Mutating a minibinder against a bacterial protein annotated as NMDAR2C

The binder covers a mostly helical surface, where tyrosines, glycines and aliphatic side chains lie among acidic residues, and a neighbouring loop adds a hydrophobic isoleucine and valine. This surface belongs to a Gammaproteobacteria bacterium protein annotated as an N-methyl-D-aspartate receptor NMDAR2C subunit, possibly a single domain of it.

Target sequence: MNTLENRFIDLWCAYSRSPNRQLAKDVHQGLVEYYNEDWRSYHTFKHIRDTLRWLDDCKEHADDSDAIEMAIWFHDCIYVIGASDNEARSRDYFLGVSGGALDDRFRGRVAHLIMDTCHNEKPDSNDGRLIADIDLTSFGLAWEDYYSDFIDVQKECCIHKPATFESKTFYMNKLKERKTIYYSDFYLQHYEASAQHNIANHLDRITLEYQEQGTVS

The starting minibinder has 94 residues and meets the target mainly through its second helix and third strand.

Starting sequence: MSFPLSLRFRTPEFEITVRSNDPEAFREGVRFVEALLARGLSPARVNHRLWLLANETFERGLEGHAFWDEETEESVVVVELAGEVVVIRIRRLQ

Predicted starting complex, target first:
Amino acid sequence: MNTLENRFIDLWCAYSRSPNRQLAKDVHQGLVEYYNEDWRSYHTFKHIRDTLRWLDDCKEHADDSDAIEMAIWFHDCIYVIGASDNEARSRDYFLGVSGGALDDRFRGRVAHLIMDTCHNEKPDSNDGRLIADIDLTSFGLAWEDYYSDFIDVQKECCIHKPATFESKTFYMNKLKERKTIYYSDFYLQHYEASAQHNIANHLDRITLEYQEQGTVS
Amino acid sequence: MSFPLSLRFRTPEFEITVRSNDPEAFREGVRFVEALLARGLSPARVNHRLWLLANETFERGLEGHAFWDEETEESVVVVELAGEVVVIRIRRLQ
Repeated sequence: MNTLENRFIDLWCAYSRSPNRQLAKDVHQGLVEYYNEDWRSYHTFKHIRDTLRWLDDCKEHADDSDAIEMAIWFHDCIYVIGASDNEARSRDYFLGVSGGALDDRFRGRVAHLIMDTCHNEKPDSNDGRLIADIDLTSFGLAWEDYYSDFIDVQKECCIHKPATFESKTFYMNKLKERKTIYYSDFYLQHYEASAQHNIANHLDRITLEYQEQGTVS
Repeated sequence: MSFPLSLRFRTPEFEITVRSNDPEAFREGVRFVEALLARGLSPARVNHRLWLLANETFERGLEGHAFWDEETEESVVVVELAGEVVVIRIRRLQ
């Protein structure tokens, strides 16, 4: 039995104007097909499963954990390599499949939360800050899991061209410029120290790697 | 630019409009939608297939994108077929 499928169907129907389990199943099937695209290494169904588990660890701190969960299900469903607006595409995909089917206020909350996973600015809401933190949980994992996730992201990013020092370090350097990696009290307590350690350690390793390749004399 | 060629498909569950300036592109768009409808797919599955077409077209370096039109409450797919733009709109019926 696919317990994640039933979890999605129950959530969809709970916010449906006229509950329709077959519609929910069809929407879930479309998500499965996106997350199983054969070029994906990180943005797969495994990422969604892990992210849902991370939500479960902290959902008591959410104002609307159901809206966060629906946003998690959709937030990476569109991932077009080379596009700069994949979150907006994913949001619009959610709005398209949910139009006329789900409660409009719920749809609005979910659409906003999907955009909070862009990581371009600090979200204004508690739940926006929480989903943004959840989406970055990989930084705060044990080193081996952090590194494994980085390699998977690198595979996706490098489908068309090799990684460079800049491409490997850009986002980590952006995160280091912030006062903290995470926004929420839960993530600051449970993940912040590990994320800071992982990023510092990884940047040191990347720097040493590129020095050893003899590009500096 | 207007899209003078237009065909509307209507089921109890949804409405699809295909539009284009070019007869060959229009026929290809219509044929694609006809094939989806012949399979008896639900609105969500038809929408998914049209969005996938947009993504695949973009990856080939052609016009291919999809979005939600908040003003008309439609899912909109814009794709290049036979060298010309086809616009396909999907509206769920209540």

Every effect on binding described here, like every structure, is predicted by computation rather than measured.

1. Q: Trp68, on the binder's third strand, rests against target Asp92, Leu95 and Gly96 and makes a backbone hydrogen bond to Asp92. What does p.Trp68Ile do?

A: It is predicted to weaken binding greatly, so the starting design is kept. The candidate cannot be placed reliably on the target, which leaves its contacts unknown. A short, branched side chain probably cannot cover the shallow surface around a glycine as a broad, flat ring can.

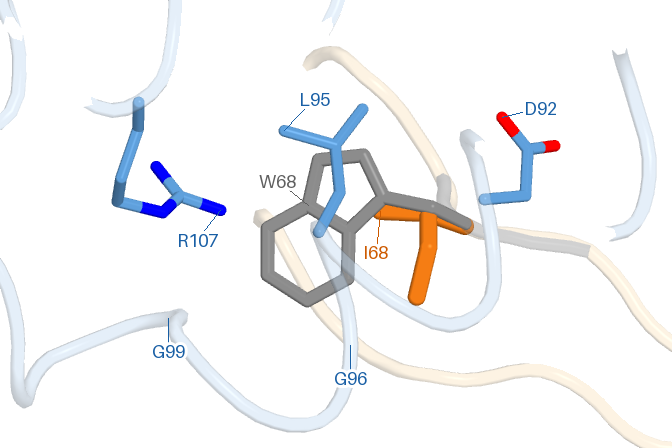
p.Trp68Ile, overlaid on the earlier design's pose, with the old side chain gray, the new one orange, and target residues including Asp92, Leu95 and Gly96 blue. Here and below, any dashes link polar atoms that lie close in one sampled model; the text goes by what most predictions agree on, which may be fewer bonds.

2. Q: Trp51, on the binder's second helix, lies against target Ile78, Asp92 and Tyr93. How does p.Trp51Arg fare?

A: A large weakening of binding is predicted, and the mutation is dropped. No trustworthy bound arrangement emerges. Although arginine could in principle pair with Asp92, its charge probably suits the nonpolar surfaces of Ile78 and Tyr93 less well than an aromatic ring does.

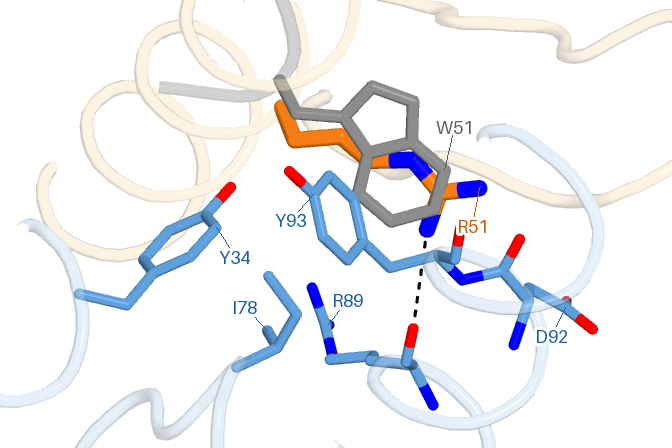
p.Trp51Arg beside target Tyr34, Ile78, Arg89, Asp92 and Tyr93.

3. Q: What if p.Trp51Leu replaces the same binder ring, next to target Ile78, Asp92 and Tyr93, with an aliphatic side chain?

A: This too is predicted to weaken binding sharply, and Trp51 stays. The binder's position on the target is again uncertain. Hydrophobicity alone seems insufficient here, perhaps because leucine lacks a flat aromatic face.

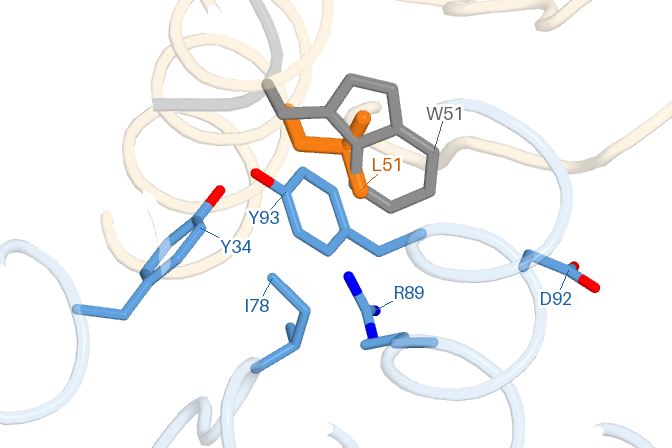
p.Trp51Leu among target residues including Ile78, Asp92 and Tyr93.

4. Q: Binder Trp68 covers target Asp92, Leu95 and Gly96. What follows from p.Trp68Met?

A: Predicted binding weakens greatly, so the candidate is set aside. There is no dependable model of its contacts. Methionine is longer and more flexible than isoleucine, yet neither replaces tryptophan, which suggests that this patch favors a wide, rigid ring.

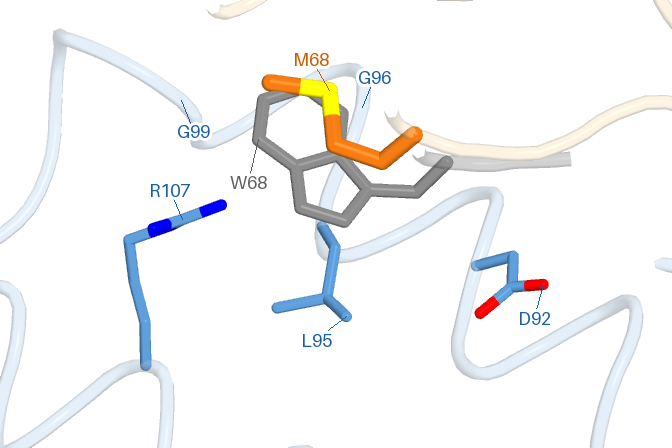
p.Trp68Met with target Asp92, Leu95, Gly96, Gly99 and Arg107.

5. Q: Phe67, on the binder's third strand, only grazes target Asp92. What is the effect of p.Phe67Asp?

A: The mutation is predicted to weaken binding markedly and is not kept. Asp67 places a negative charge near that of target Asp92, so repulsion is a likely contributor. Losing the ring may also disturb the binder's own packing.

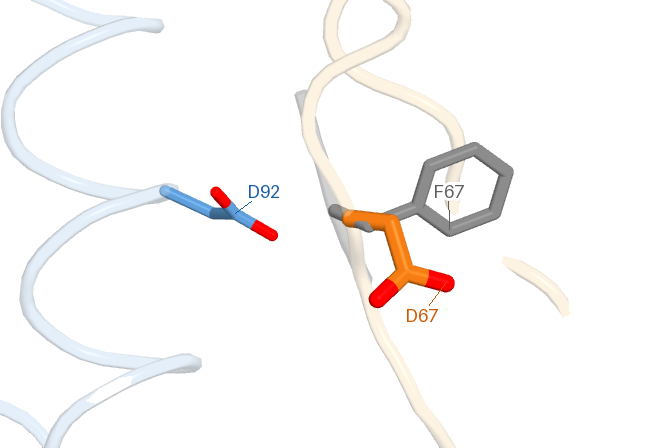
p.Phe67Asp next to target Asp92.

6. Q: Phe58, on the binder's second helix, sits against Val80 in a target loop. What happens with p.Phe58Gln?

A: Predicted binding is essentially unchanged, and the starting design remains the best design so far. Gln58 still touches Val80 and adds a hydrogen bond to target Arg89, while binder Asn55 loses its contact with Val80. The gain and the loss may offset each other.

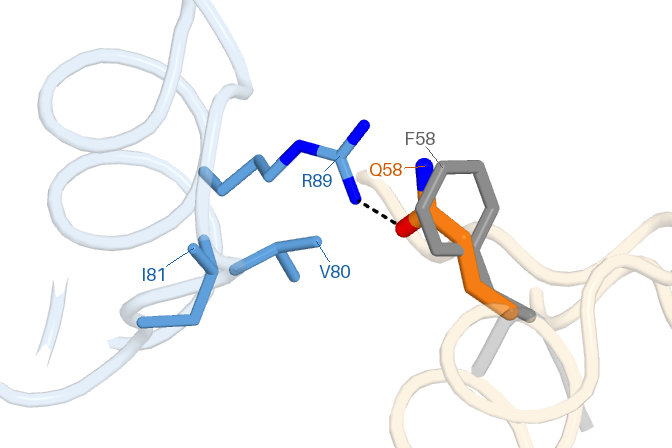
p.Phe58Gln with target Val80, Ile81 and Arg89.

7. Q: The mutation p.Phe58Tyr adds a hydroxyl to that same binder ring on target Val80. How does this candidate compare?

A: It is predicted to strengthen binding and becomes the best design so far, so Tyr58 is carried forward. Tyrosine meets Val80 just as phenylalanine does, and the contacts do not explain the gain. Possibly a ring with a polar tip suits the partly exposed surroundings of a loop.

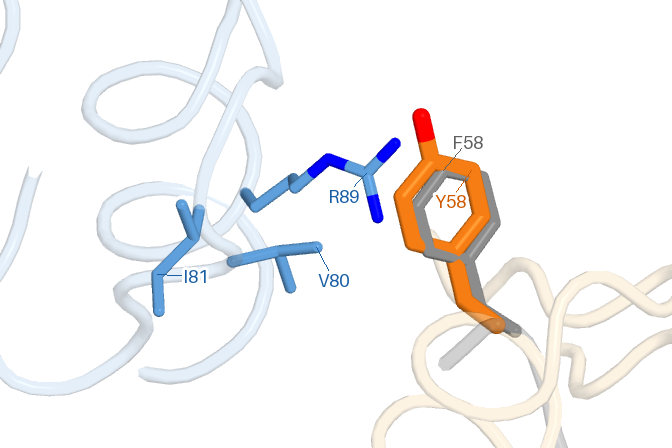
p.Phe58Tyr with target Val80, Ile81 and Arg89.

8. Q: Arg45, early in the binder's second helix, leans on target Asp26 and forms a salt bridge with target Glu33. What does p.Arg45Pro bring?

A: Binding is predicted to weaken greatly, and arginine is retained. Pro45 still touches Asp26, and binder Arg49 takes over the bridge to Glu33. Since that pairing is replaced, the likelier cause is proline itself, which lacks a backbone amide hydrogen and can distort a helix.

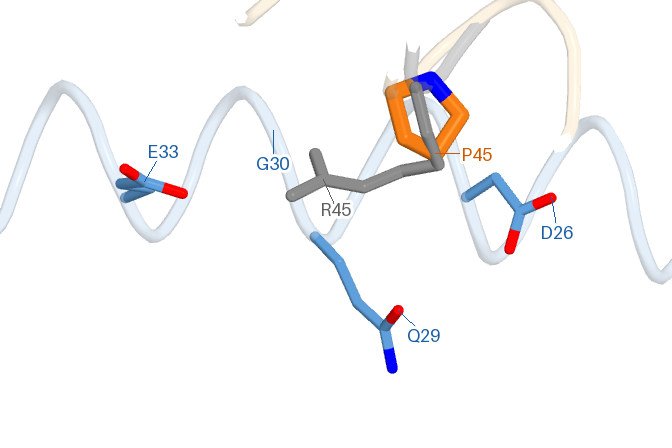
p.Arg45Pro facing target Asp26, Gln29, Gly30 and Glu33.

9. Q: Binder Phe67 makes only glancing contact with target Asp92. How does p.Phe67Glu turn out?

A: It is predicted to weaken binding substantially and is discarded. Glu67 also just brushes Asp92, so direct contacts explain little. Both acidic replacements fare poorly, which may reflect an unwelcome charge near an acidic surface, a structural role for the ring, or both.

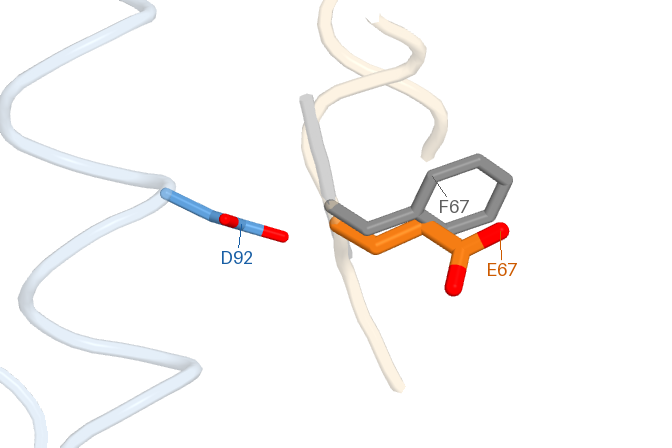
p.Phe67Glu next to target Asp92.

10. Q: Binder Trp51 nestles against target Ile78, Asp92 and Tyr93. What comes of p.Trp51Phe?

A: This mutation is predicted to strengthen binding greatly, and the best design so far now carries Phe51 with Tyr58. Phe51 keeps the same partners. Elsewhere, binder Asn47 gains contact with target Gly96 and Val97, and binder His48 settles against Tyr93, while packing is lost between His48 and target Glu33 and between binder Leu52 and target Tyr34. The smaller ring plausibly preserves aromatic contact while letting the helix seat more snugly.

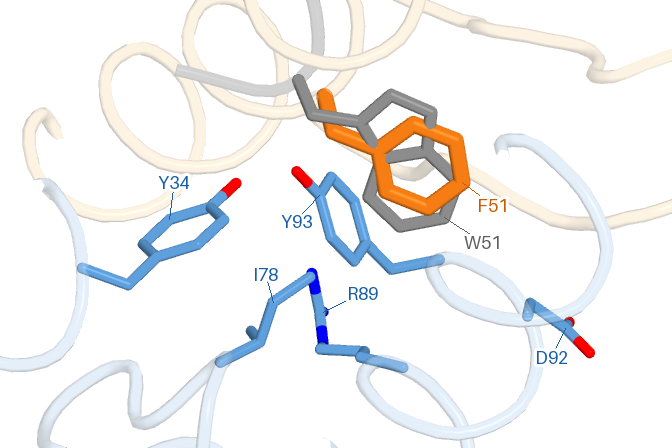
p.Trp51Phe beside target Tyr34, Ile78, Arg89, Asp92 and Tyr93.

11. Q: Leu52, on the binder's second helix, now scarcely reaches target Tyr34 and Glu37. What does p.Leu52Arg do?

A: It leaves predicted binding about the same and is not adopted. Arg52 lies against Tyr34 and forms a salt bridge with Glu37. These new contacts may only repay the cost of ordering a long side chain and displacing water from the charges.

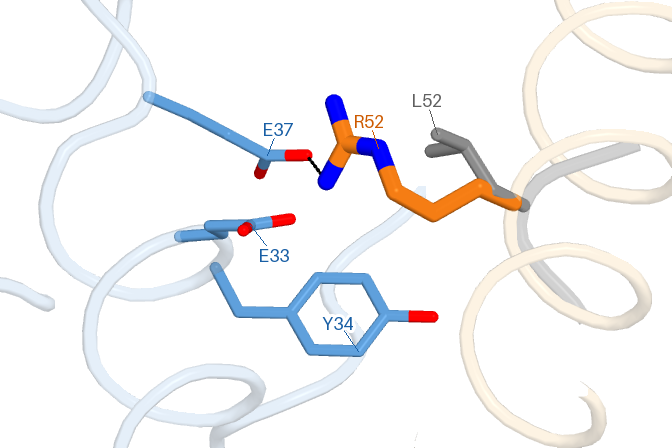
p.Leu52Arg near target Glu33, Tyr34 and Glu37.

12. Q: In the best design so far, binder Arg45 touches target Asp26 and Gln29 and pairs with Glu33. What is the result of p.Arg45Gln?

A: Little change in binding is predicted, so Arg45 stays. Gln45 keeps only the Asp26 contact, and binder Arg49 again bridges to Glu33. Binder His48 and Leu52 regain packing with target Glu33 and Tyr34 respectively, while binder Glu59 parts from target Val80. Arginine thus seems replaceable, which supports a backbone explanation for the proline result.

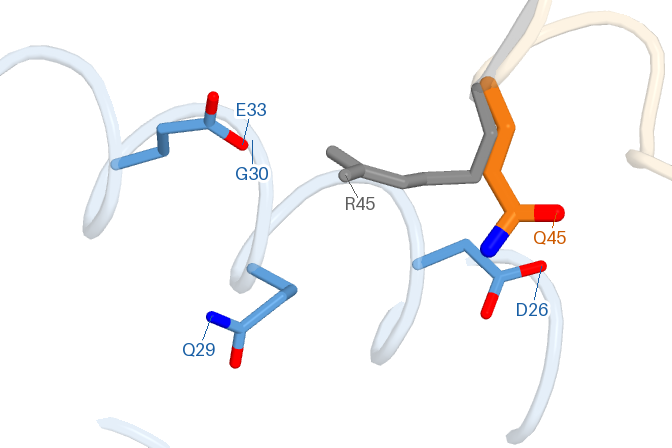
p.Arg45Gln facing target Asp26, Gln29, Gly30 and Glu33.

13. Q: Ala44, on the binder's second helix, sets its methyl group against target Val97. How does p.Ala44Lys fare?

A: A severe weakening of binding is predicted, and alanine is kept. The complex cannot be modelled with confidence. Lysine is probably too long for this close approach, and it would bring a charge up against a nonpolar side chain.

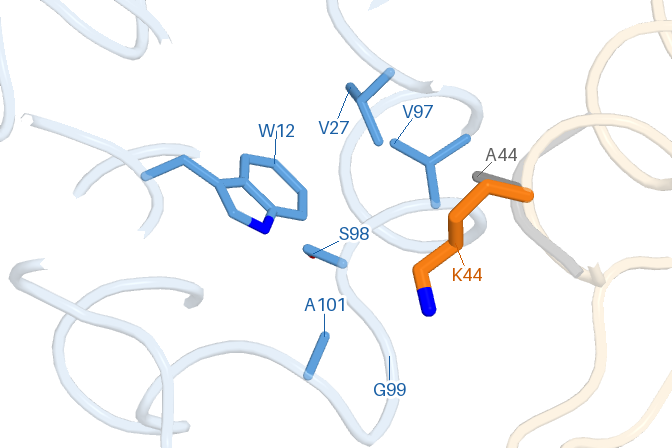
p.Ala44Lys among target residues including Trp12, Val27, Val97 and Ala101.

14. Q: Glu59, late in the binder's second helix, touches target Val80. What happens when p.Glu59Arg reverses its charge?

A: Predicted binding holds roughly steady, and the mutation is not carried forward. Arg59 lies against target Trp39 instead. Binder Asn55 gains contact with target Ile78 as binder Phe51 loses it, and binder Gly64 makes a backbone hydrogen bond to target Arg89. The rearrangement appears to be an even trade.

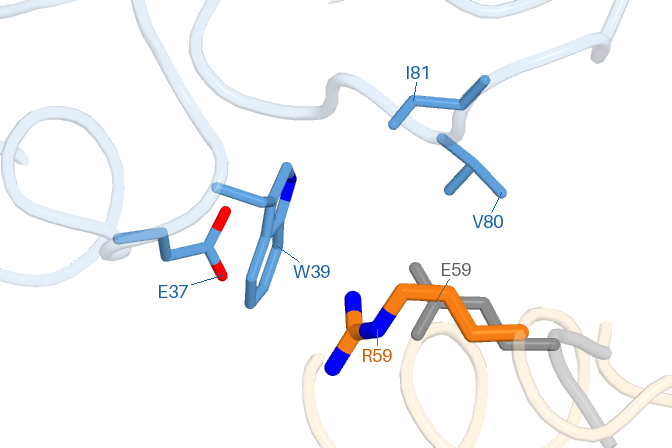
p.Glu59Arg with target Glu37, Trp39, Val80 and Ile81.

15. Q: Asn21 lies in a binder loop and has no lasting contact with the target. What does p.Asn21Asp do?

A: No appreciable effect on binding is predicted, and Asn21 remains. Asp21 finds no steady partner either, so the added charge is probably too far from the target to matter.

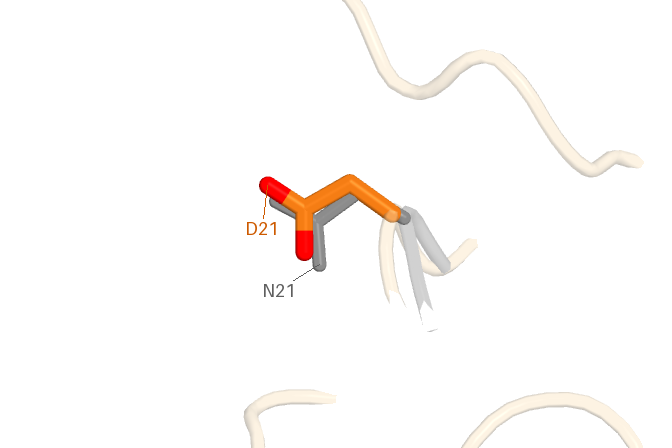
p.Asn21Asp, with no target residue near enough to be drawn.

16. Q: Glu13, another binder loop residue, has no consistent partner on the target. What follows from p.Glu13Asp?

A: Binding is predicted to stay much as it is, so the best design so far stands. Asp13 keeps the charge and likewise makes no steady contact. Binder Glu59 loses touch with target Val80, which suggests that this contact contributes little.

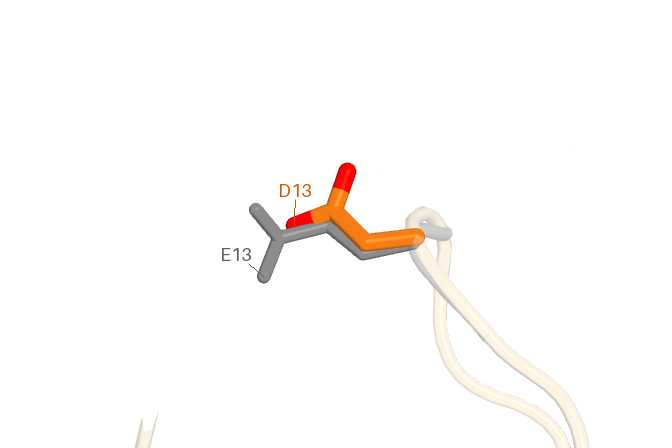
p.Glu13Asp, with no target residue within drawing range.

17. Q: Binder Leu52 skims target Tyr34 and Glu37. How does p.Leu52Gln compare?

A: The candidate is about level in predicted binding, and leucine is retained. Gln52 only brushes Tyr34. With leucine, arginine and glutamine all faring alike, this position appears to be a tolerant one at the interface's edge.

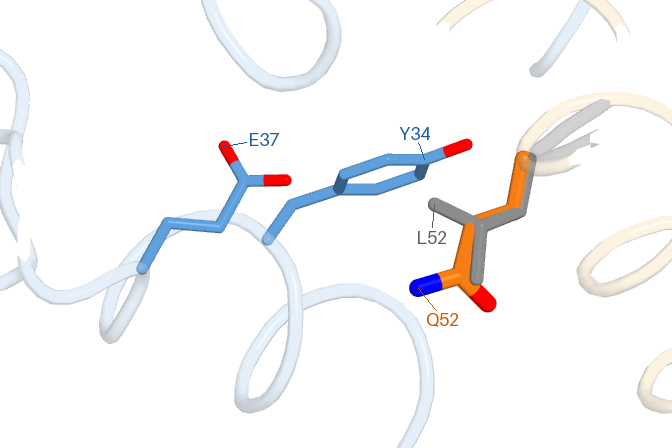
p.Leu52Gln near target Tyr34 and Glu37.

18. Q: Binder Phe51 presses against target Ile78, Asp92 and Tyr93. What is the effect of p.Phe51Ile?

A: It is predicted to weaken binding greatly, so Phe51 stays. Ile51 reaches Ile78 and Tyr93 but no longer Asp92. Binder Asn47 loses target Gly96 and Val97, binder Arg45 loses target Asp26, and binder Arg92 newly touches target Leu23. The binder seems to shift without a ring here, and isoleucine's branching near the backbone may also suit the helix poorly.

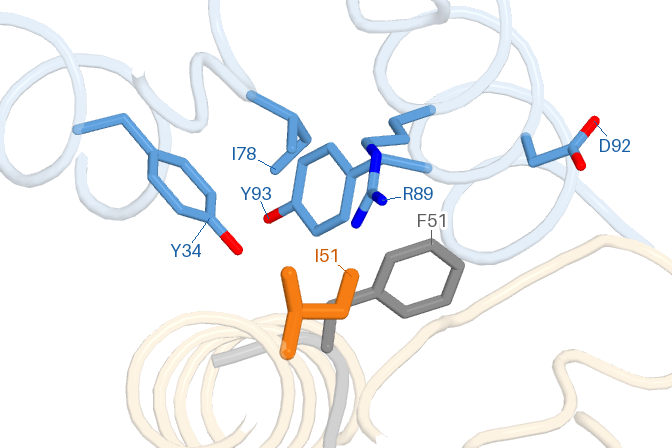
p.Phe51Ile beside target Tyr34, Ile78, Arg89, Asp92 and Tyr93.

The best design overall is p.Trp51Phe + p.Phe58Tyr, from candidate 10. It is predicted to bind far more strongly than the starting design, and its interface is modelled with confidence.

Final sequence: MSFPLSLRFRTPEFEITVRSNDPEAFREGVRFVEALLARGLSPARVNHRLFLLANETYERGLEGHAFWDEETEESVVVVELAGEVVVIRIRRLQ

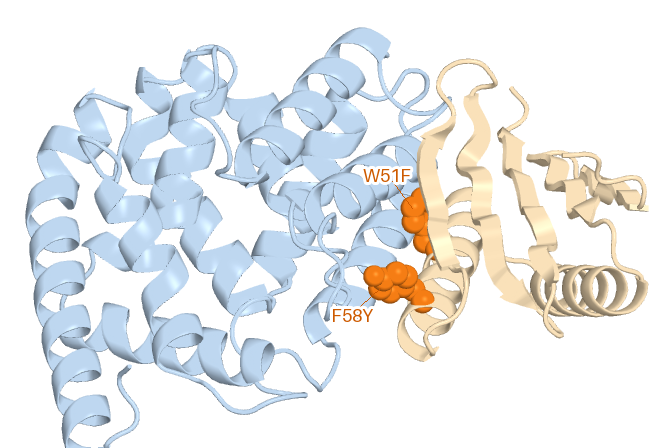
The whole final complex, with the target pale blue, the binder pale orange, and the side chains of p.Trp51Phe + p.Phe58Tyr as orange spheres.

For this target, the predictions favor well-fitted aromatic side chains on the binder. Position 51, against target Ile78, Asp92 and Tyr93, does best with phenylalanine, less well with tryptophan, and poorly with leucine, isoleucine or arginine. Position 68 favors tryptophan over isoleucine or methionine for covering target Asp92, Leu95 and Gly96. Position 58 favors tyrosine, which in the final model touches target Val80 and Ala83.

Polar contacts surround these rings. Binder Ser42 hydrogen-bonds to target Asp26, binder His48 to target Glu33 and Tyr93, and binder Asn55 to target Tyr34, while binder Asn47 rests on target Gly96 and Val97. No candidate mutates these residues, so their individual worth is untested.

The predictions also favor keeping a small side chain at binder position 44, a helix-compatible one such as arginine or glutamine at 45, and phenylalanine at 67. The changes to avoid there are lysine at 44, proline at 45 and an acidic residue at 67. Binder positions 13, 21, 52 and 59 tolerate the substitutions tried, but even a new salt bridge at 52 brings no clear gain in predicted binding.